# Mutating a minibinder against a bacterial ASCH domain protein

The target is a bacterial ASCH domain-containing protein, and the starting binder is a 75-residue miniprotein.

Target sequence: MEHKMKLLPEPFELIKTRKKVIEVRLNDEKRQKIKIGDTIVFSKLPDLNEKLRVKVVGLLHYETFEQLYRDIPFKYFGREGKTLEWMLESTYKIYTREQERKYGVLGIRIELLE

Starting binder sequence: EEEELSEEERIVFDFLYMLYFGKPSGGYVYKDEDDEDVYILVDKNGKRKEIPEEEFNKILRKVLKRIEEEKEKKQ

Structure prediction before any mutation:
């Protein structure tokens, strides 16, 4: 199956340069459809002209973002050198704790298809 | 030297500034993970505002130009 997602330029470039190999999302209803072996096509905001095509090679399930960040070295998110506090602060500027409790967290291990 | 940013533009700029330069700052922006063409802006007080993707993209183009200017200043 092919999934389409949009990314801000900063995380897009992290994936393009292979600095980011795990994308982190809520495990909401849309993300629950992702299976290992599926394809994701990321389009770069705002013009959506530049795209990256990746294969899903792993799915990592956690109850909270903190559990994920304590389990996985930050370099896999392209965040080498950041503190846990920065990671959580930036995360909760995107997601609420209520959403986290409702859905849980999904780490999507990706591999660029060239 | 620079055009002043609207409130919405400032929210997006502050979030991108955090991503590119590593310092926590003001509000943030995220696309709803369910197939909606709507973005959520959150100000420094935690107040949420939804904007259409078309409007977000206009803001993003302006803010990205400003971010590139900031990168040049930091070289």

The site spans a helical stretch of the target, from Trp86 to Ile94, and a neighbouring patch around Leu8, Pro9, Leu45 and Pro46. All structures and outcomes here are computed predictions, with no measurements behind them. Each mutant is made from, and compared with, the baseline, meaning the best design so far.

## 1. Position 16

The first mutant has phenylalanine in place of Leu16, a residue of the binder's first helix that only grazes the target's Leu8. It ranks lower than the starting design. The ring reaches the target's Leu8 and Pro9, but binder Leu60 loses Leu8 and binder Gly22 loses its backbone hydrogen bond to the target's Trp86. The extra bulk may displace its neighbours.

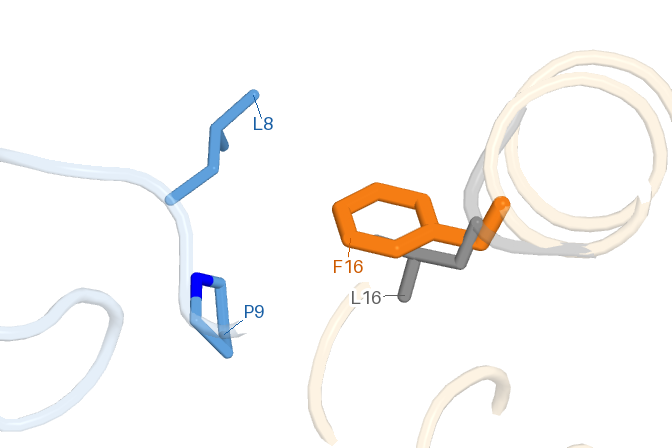
Phenylalanine in place of Leu16 near Leu8 and Pro9, with the old side chain gray, the new one orange and target residues blue. Each close-up shows one of several predicted models, with close polar atoms joined by dashes; the text counts only contacts that most of the models share.

## 2. Positions 28 and 73

Lysine goes in place of Tyr28, a strand residue lying against the target's Lys93, and alanine in place of Lys73, which has no lasting target contact. The pair is a predicted gain and becomes the baseline. Lys28 still rests on Lys93, Ala73 stays clear of the target, and binder Met18 picks up the target's Glu89, while binder Gly22 and Pro24 lose contacts. These shifts do not clearly explain the gain or identify the mutation responsible.

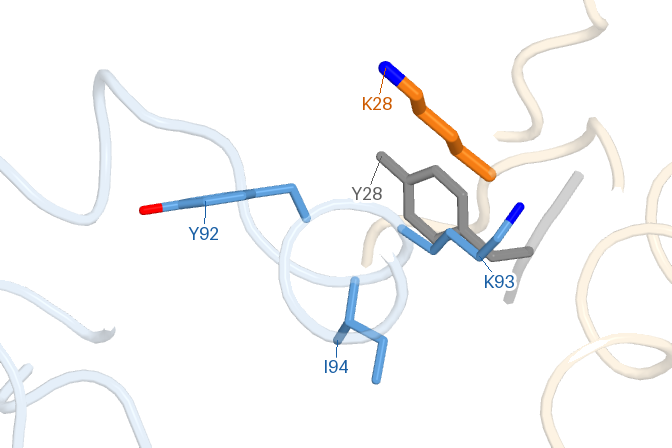
Lysine in place of Tyr28, beside the target's Tyr92, Lys93 and Ile94.

## 3. Positions 61 and 64

The binder's second helix takes asparagine in place of Arg61 and phenylalanine in place of Leu64. The arginine packs against the target's Pro46 and forms a salt bridge with its Asp47; the leucine touches its Pro9. This mutant ranks far lower. Its placement on the target is too uncertain to read contacts from, though losing the charge pair or crowding Pro9 could each contribute.

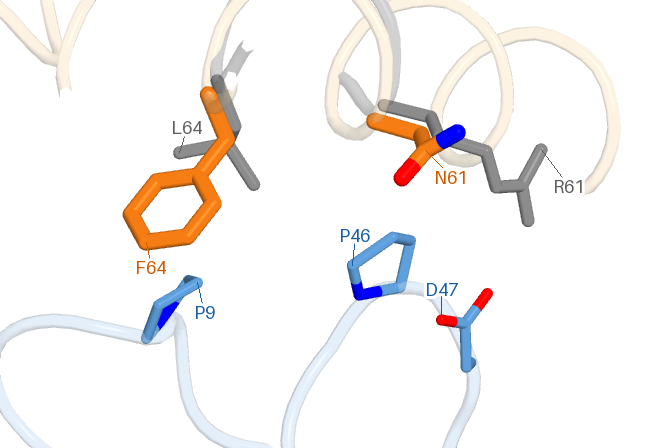
Asparagine in place of Arg61 and phenylalanine in place of Leu64, with the target's Pro9, Pro46 and Asp47.

## 4. Positions 18 and 64

Here aspartate stands in place of Met18, which lies across the target's Trp86, Glu89, Ser90 and Lys93, and isoleucine in place of Leu64, the contact for target Pro9. The combination is predicted to be harmful. Ile64 keeps Pro9, whereas Asp18 trades all its packing for a salt bridge to Lys93. A short, charged side chain probably covers this surface poorly, although the mutations are not separated.

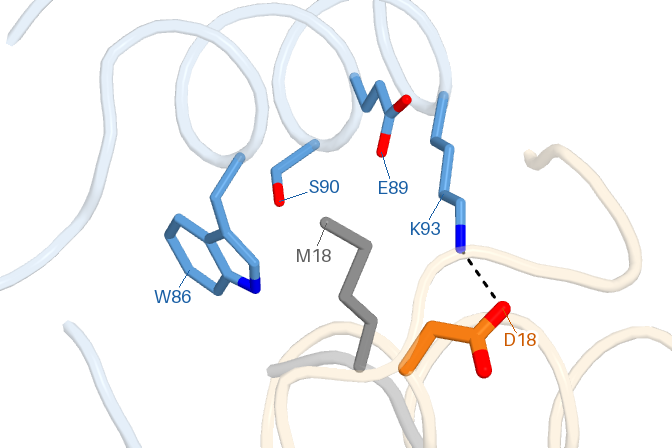
Aspartate in place of Met18, near the target's Trp86, Glu89, Ser90 and Lys93.

## 5. Position 30

This mutant carries arginine in place of Tyr30, a strand residue resting on the target's Lys93, Ile94, Tyr95 and Thr96. The ranking is about the same, so the baseline stays. Arg30 packs against just Ile94 and Thr96; its long hydrocarbon stem may partly substitute for the ring.

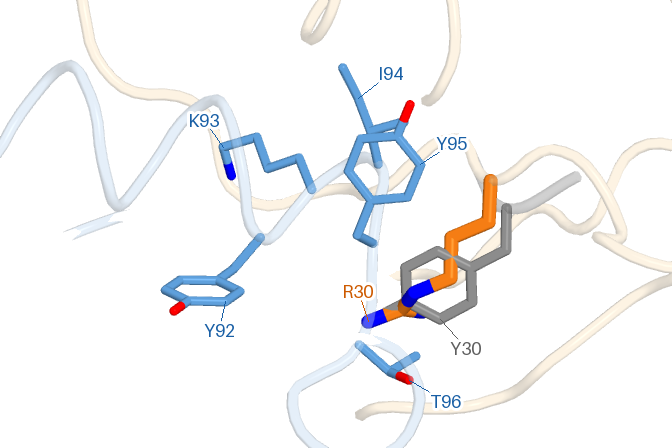
Arginine in place of Tyr30, along target residues Tyr92 to Thr96.

## 6. Positions 19 and 57

Histidine comes in place of Leu19, which touches the target's Glu10, and alanine in place of Asn57, which touches its Pro46. The result is a better predicted binder, and both mutations carry forward. His19 now leans on the target's Trp86, and Ala57 keeps Pro46. Binder Pro24 regains the target's Glu89, and binder Glu33 hydrogen-bonds to its Gln99. Ring-to-ring packing on Trp86 is a plausible reason, but neither mutation is tested alone.

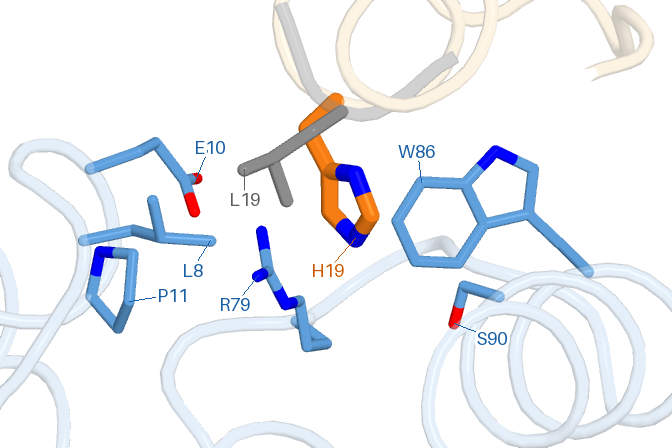
Histidine in place of Leu19, with target residues including Glu10, Arg79, Trp86 and Ser90.

## 7. Position 30

The new baseline receives arginine in place of Tyr30, whose ring still covers target residues Lys93 to Thr96. The swap is predicted to be harmless but brings no gain, and is not kept. Arg30 hydrogen-bonds to the backbone of the target's Tyr92 and Tyr95 and touches Thr96, apparently offsetting the lost ring packing.

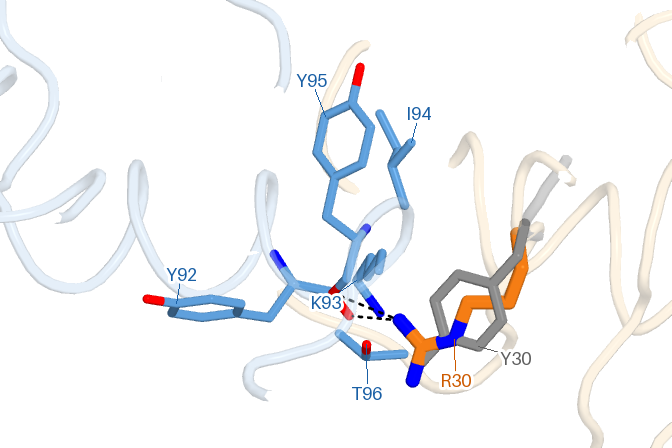
Arginine in place of Tyr30, beside the target's Tyr92, Tyr95, Thr96 and their neighbours.

## 8. Positions 16 and 30

Alanine in place of Leu16, which brushes the target's Leu8, accompanies arginine in place of Tyr30, which covers the target's Lys93 to Thr96. The predicted loss is large. Arg30 behaves as before, Ala16 makes no lasting target contact, and binder His19 leaves the target's Trp86. Since the arginine alone is neutral, the alanine is the likely cause. With phenylalanine also ranking lower, leucine may be the right size to support the surrounding interface.

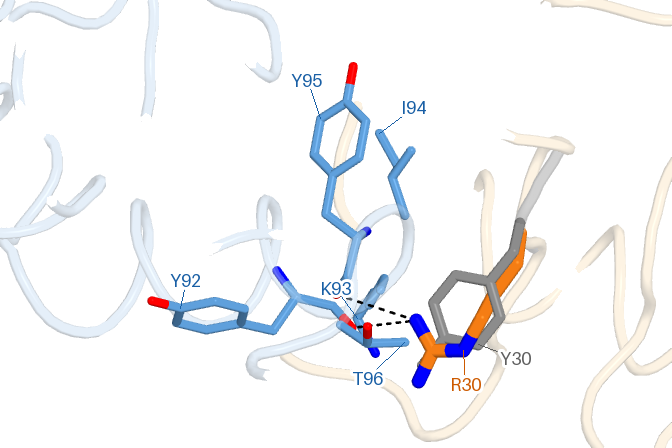
Arginine in place of Tyr30, shown against the target's Tyr92 to Thr96.

## 9. Positions 18 and 25

This mutant has isoleucine in place of Met18, which spans the target's Trp86, Glu89, Ser90 and Lys93, and tyrosine in place of Ser25, a loop residue whose backbone bonds to that lysine. It is a much poorer predicted binder. Ile18 loses only Glu89 and Tyr25 keeps the bond, so the contacts explain little. Branching in the helix or bulk in the loop could be responsible.

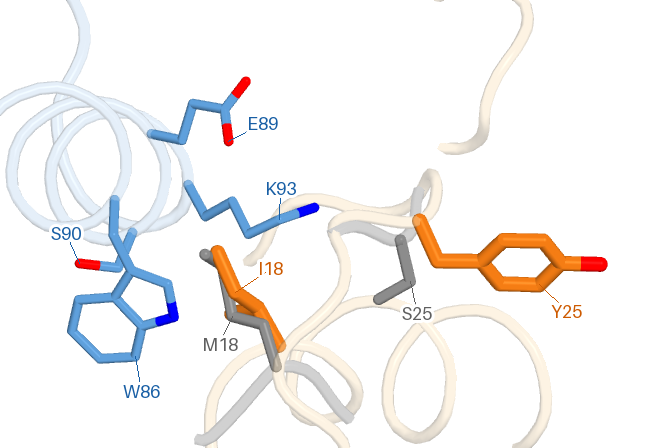
Isoleucine in place of Met18 and tyrosine in place of Ser25, near the target's Trp86, Glu89, Ser90 and Lys93.

## 10. Position 24

The same loop takes phenylalanine in place of Pro24, which sits against the target's Glu89. The ranking hardly moves, and proline stays. Phe24 touches the target's Glu85 and Trp86 as well as Glu89, but the wider contact may merely offset the loss of proline's rigidity.

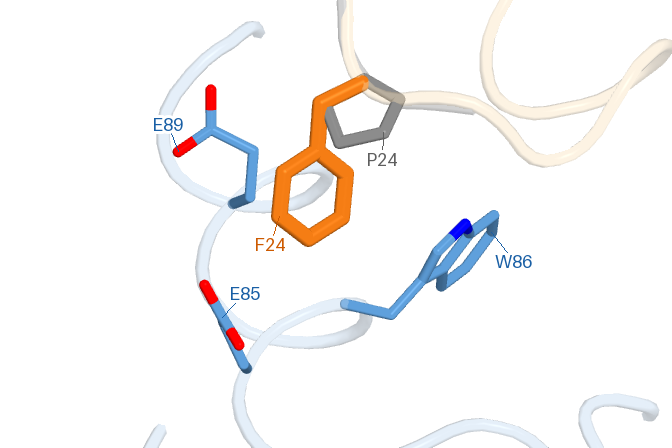
Phenylalanine in place of Pro24, with the target's Glu85, Trp86 and Glu89.

## 11. Positions 27 and 30

Alanine goes in place of Gly27, whose backbone hydrogen-bonds to the target's Lys93, and arginine in place of Tyr30, the ring on target residues Lys93 to Thr96. The mutant ranks lower. Arg30 repeats its bonds to the target backbone, while Ala27 scarcely reaches Lys93. Given the neutral result for arginine alone, the loop probably needs a shape that glycine adopts more easily.

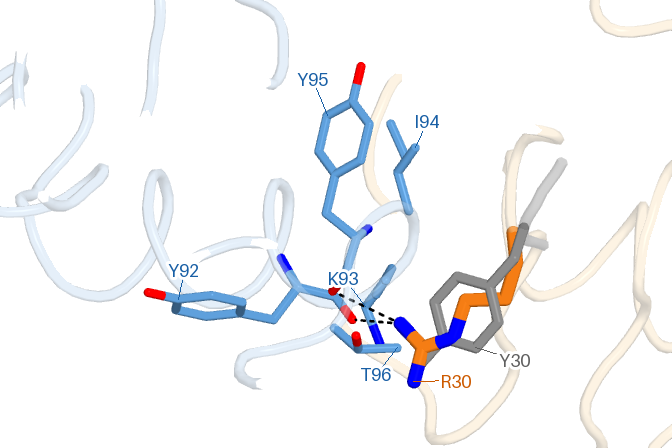
Arginine in place of Tyr30, next to the target's Tyr92 to Thr96.

## 12. Positions 28 and 61

Arginine stands in place of Lys28, which lies on the target's Lys93, and glutamine in place of Arg61, the partner of its Pro46 and Asp47. Together they give a predicted loss. Arg28 preserves its contact, but Gln61 has no salt bridge and only skims Pro46. The missing positive charge by Asp47 is a likely, though unisolated, cause.

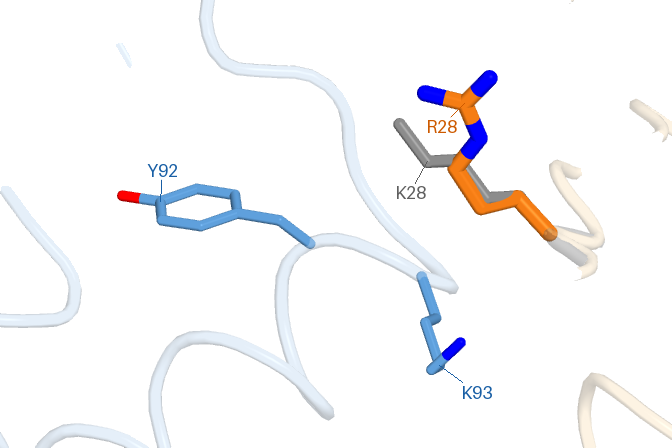
Arginine in place of Lys28, beside the target's Tyr92 and Lys93.

## 13. Positions 18 and 25

This time glutamate is in place of Met18, the side chain covering the target's Trp86, Glu89, Ser90 and Lys93, with asparagine in place of Ser25, whose backbone holds Lys93. The pair is predicted to be very harmful. Glu18 hydrogen-bonds to Ser90 and pairs with Lys93 but abandons Trp86. Binder positions 25, 26 and 27 all lose their backbone bonds to Lys93, suggesting that the new salt bridge is a poor exchange for the packing and the loop's grip.

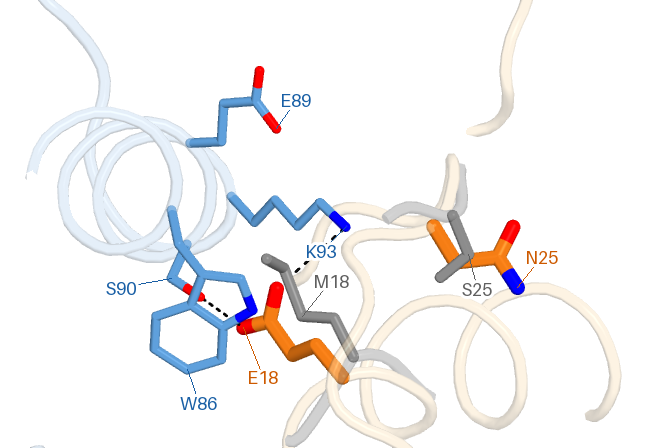
Glutamate in place of Met18 and asparagine in place of Ser25, with the target's Trp86, Glu89, Ser90 and Lys93.

## 14. Position 25

The only mutation is arginine in place of Ser25, which meets the target's Lys93 through its backbone. It is predicted to be helpful and joins the baseline. The backbone bond persists, and binder His19 adds a hydrogen bond to the target's Ser90. The arginine side chain shows no new contact, so the benefit may be indirect.

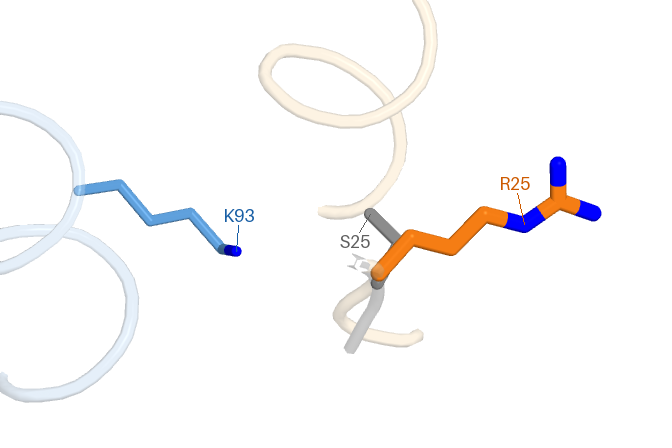
Arginine in place of Ser25, near the target's Lys93.

## 15. Positions 18 and 30

Proline in place of Met18, which packs along the target helix from Trp86 to Lys93, is paired with arginine in place of Tyr30, which covers the target's Lys93 to Thr96. This is a poorer predicted binder. Arg30 bonds to the backbone of the target's Tyr92, Lys93 and Tyr95, but Pro18 retains only Trp86. Arginine was neutral on earlier baselines, so suspicion falls on proline.

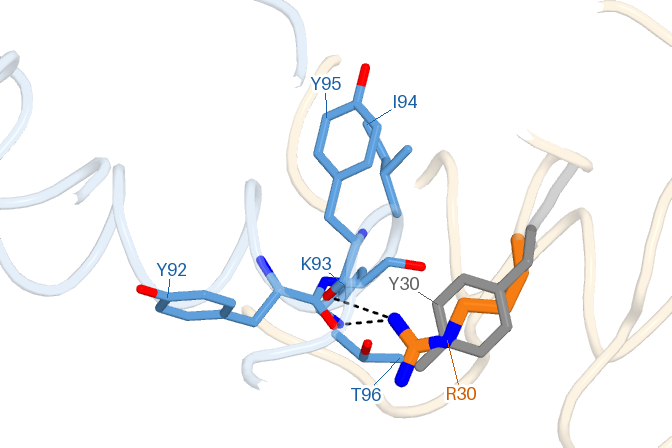
Arginine in place of Tyr30, facing the target's Tyr92 to Thr96.

## 16. Positions 15 and 36

Glutamine comes in place of Phe15, a first-helix residue touching the target's Leu8, Lys93 and Ile94, and tyrosine in place of Glu36, a loop residue salt-bridged to its Lys30. The mutant ranks below the baseline. Gln15 keeps only Lys93, and Tyr36 just grazes the target's Lys6. Both hydrophobic packing and a charge pair disappear, and either could account for the drop.

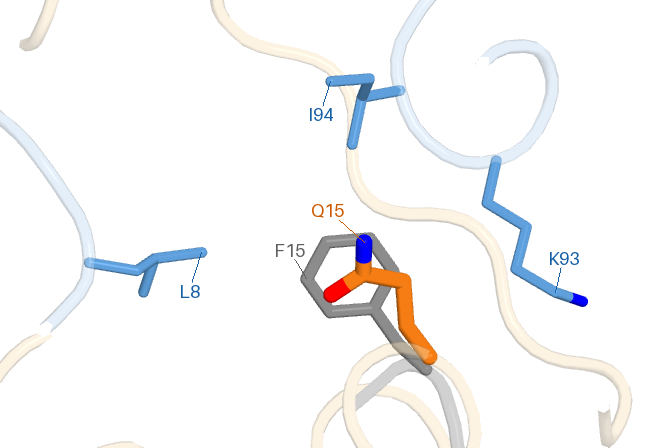
Glutamine in place of Phe15, with the target's Leu8, Lys93 and Ile94.

## 17. Position 18

Now proline in place of Met18, the contact for the target's Trp86, Glu89, Ser90 and Lys93, is tested alone. The outcome is a predicted loss. Pro18 reaches only Trp86, and binder His19, Gly22 and Pro24 each lose a contact with that target helix. Proline lacks methionine's reach and probably distorts the binder's helix too.

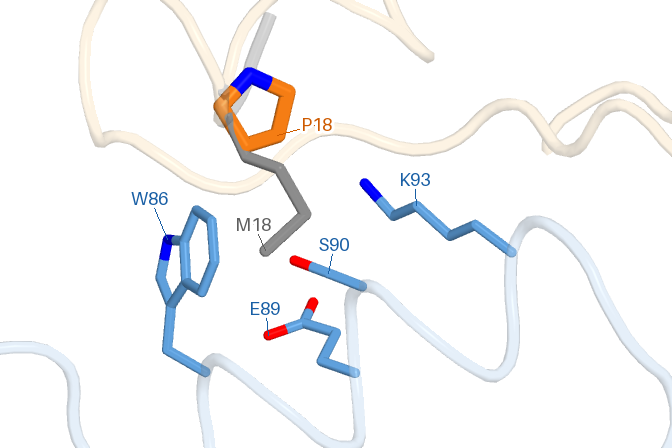
Proline in place of Met18, near the target's Trp86, Glu89, Ser90 and Lys93.

## 18. Positions 18 and 28

This mutant has isoleucine in place of Met18, which lies along the target helix from Trp86 to Lys93, and glutamate in place of Lys28, which also touches Lys93. It ranks far lower. Both new residues keep the old contacts, yet binder His19 leaves the target's Trp86 and Ser90 for its Arg79, and binder Gly22 loses Trp86. Isoleucine may unsettle its neighbours, but the charge reversal could also matter.

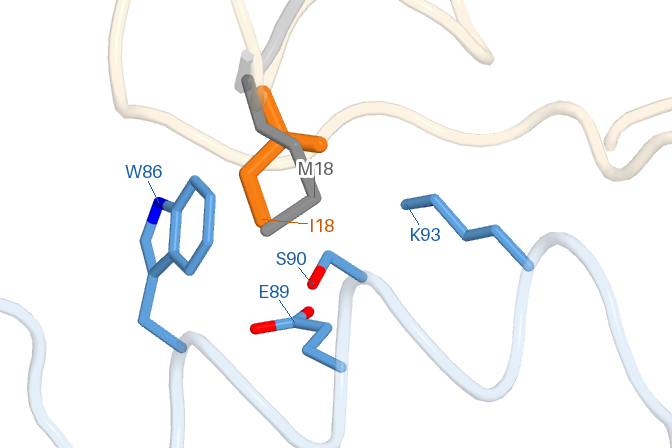
Isoleucine in place of Met18, against the target's Trp86, Glu89, Ser90 and Lys93.

## What the predictions favor

The best design is mutant 14, carrying His19, Arg25, Lys28, Ala57 and Ala73. It ranks far higher than the start, and its interface is modelled with confidence.

Final binder sequence: EEEELSEEERIVFDFLYMHYFGKPRGGKVYKDEDDEDVYILVDKNGKRKEIPEEEFAKILRKVLKRIEEEKEAKQ

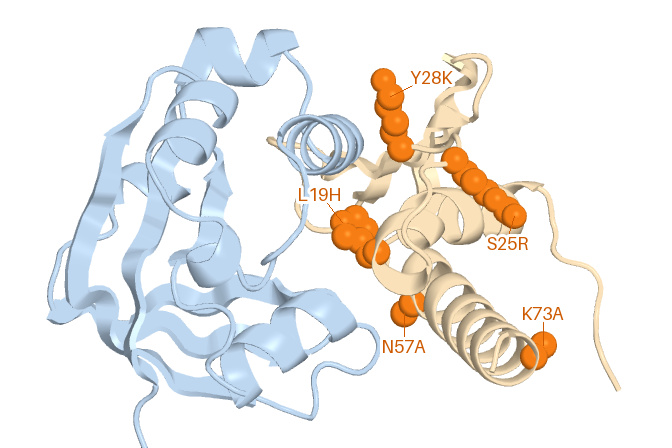
The final complex, with the target pale blue, the binder pale orange and side chains that differ from the start as orange spheres.

On the binder's first helix, the predictions favor flexible, unbranched Met18 across the target's Trp86 to Lys93, His19 against its Trp86 and Ser90, hydrophobic Phe15 between its Leu8 and Ile94, and mid-sized Leu16 alongside. The following loop and strand hold the target's Lys93 largely through backbone hydrogen bonds, with arginine preferred to serine at 25 and glycine favored at 27. Binder position 24 accepts proline or phenylalanine, and position 30 tyrosine or arginine.

On the second helix, the favored arrangement keeps Leu60 and Leu64 on the target's leucine and proline patch, with positively charged Arg61 beside its Asp47, although the evidence here comes from paired mutations and modelled contacts.

The predictions argue against proline at 18 and against enlarging or trimming Leu16. Less directly, they disfavor acidic or branched residues at 18, a polar residue at 15, a side chain at 27 and removal of the charge at 61.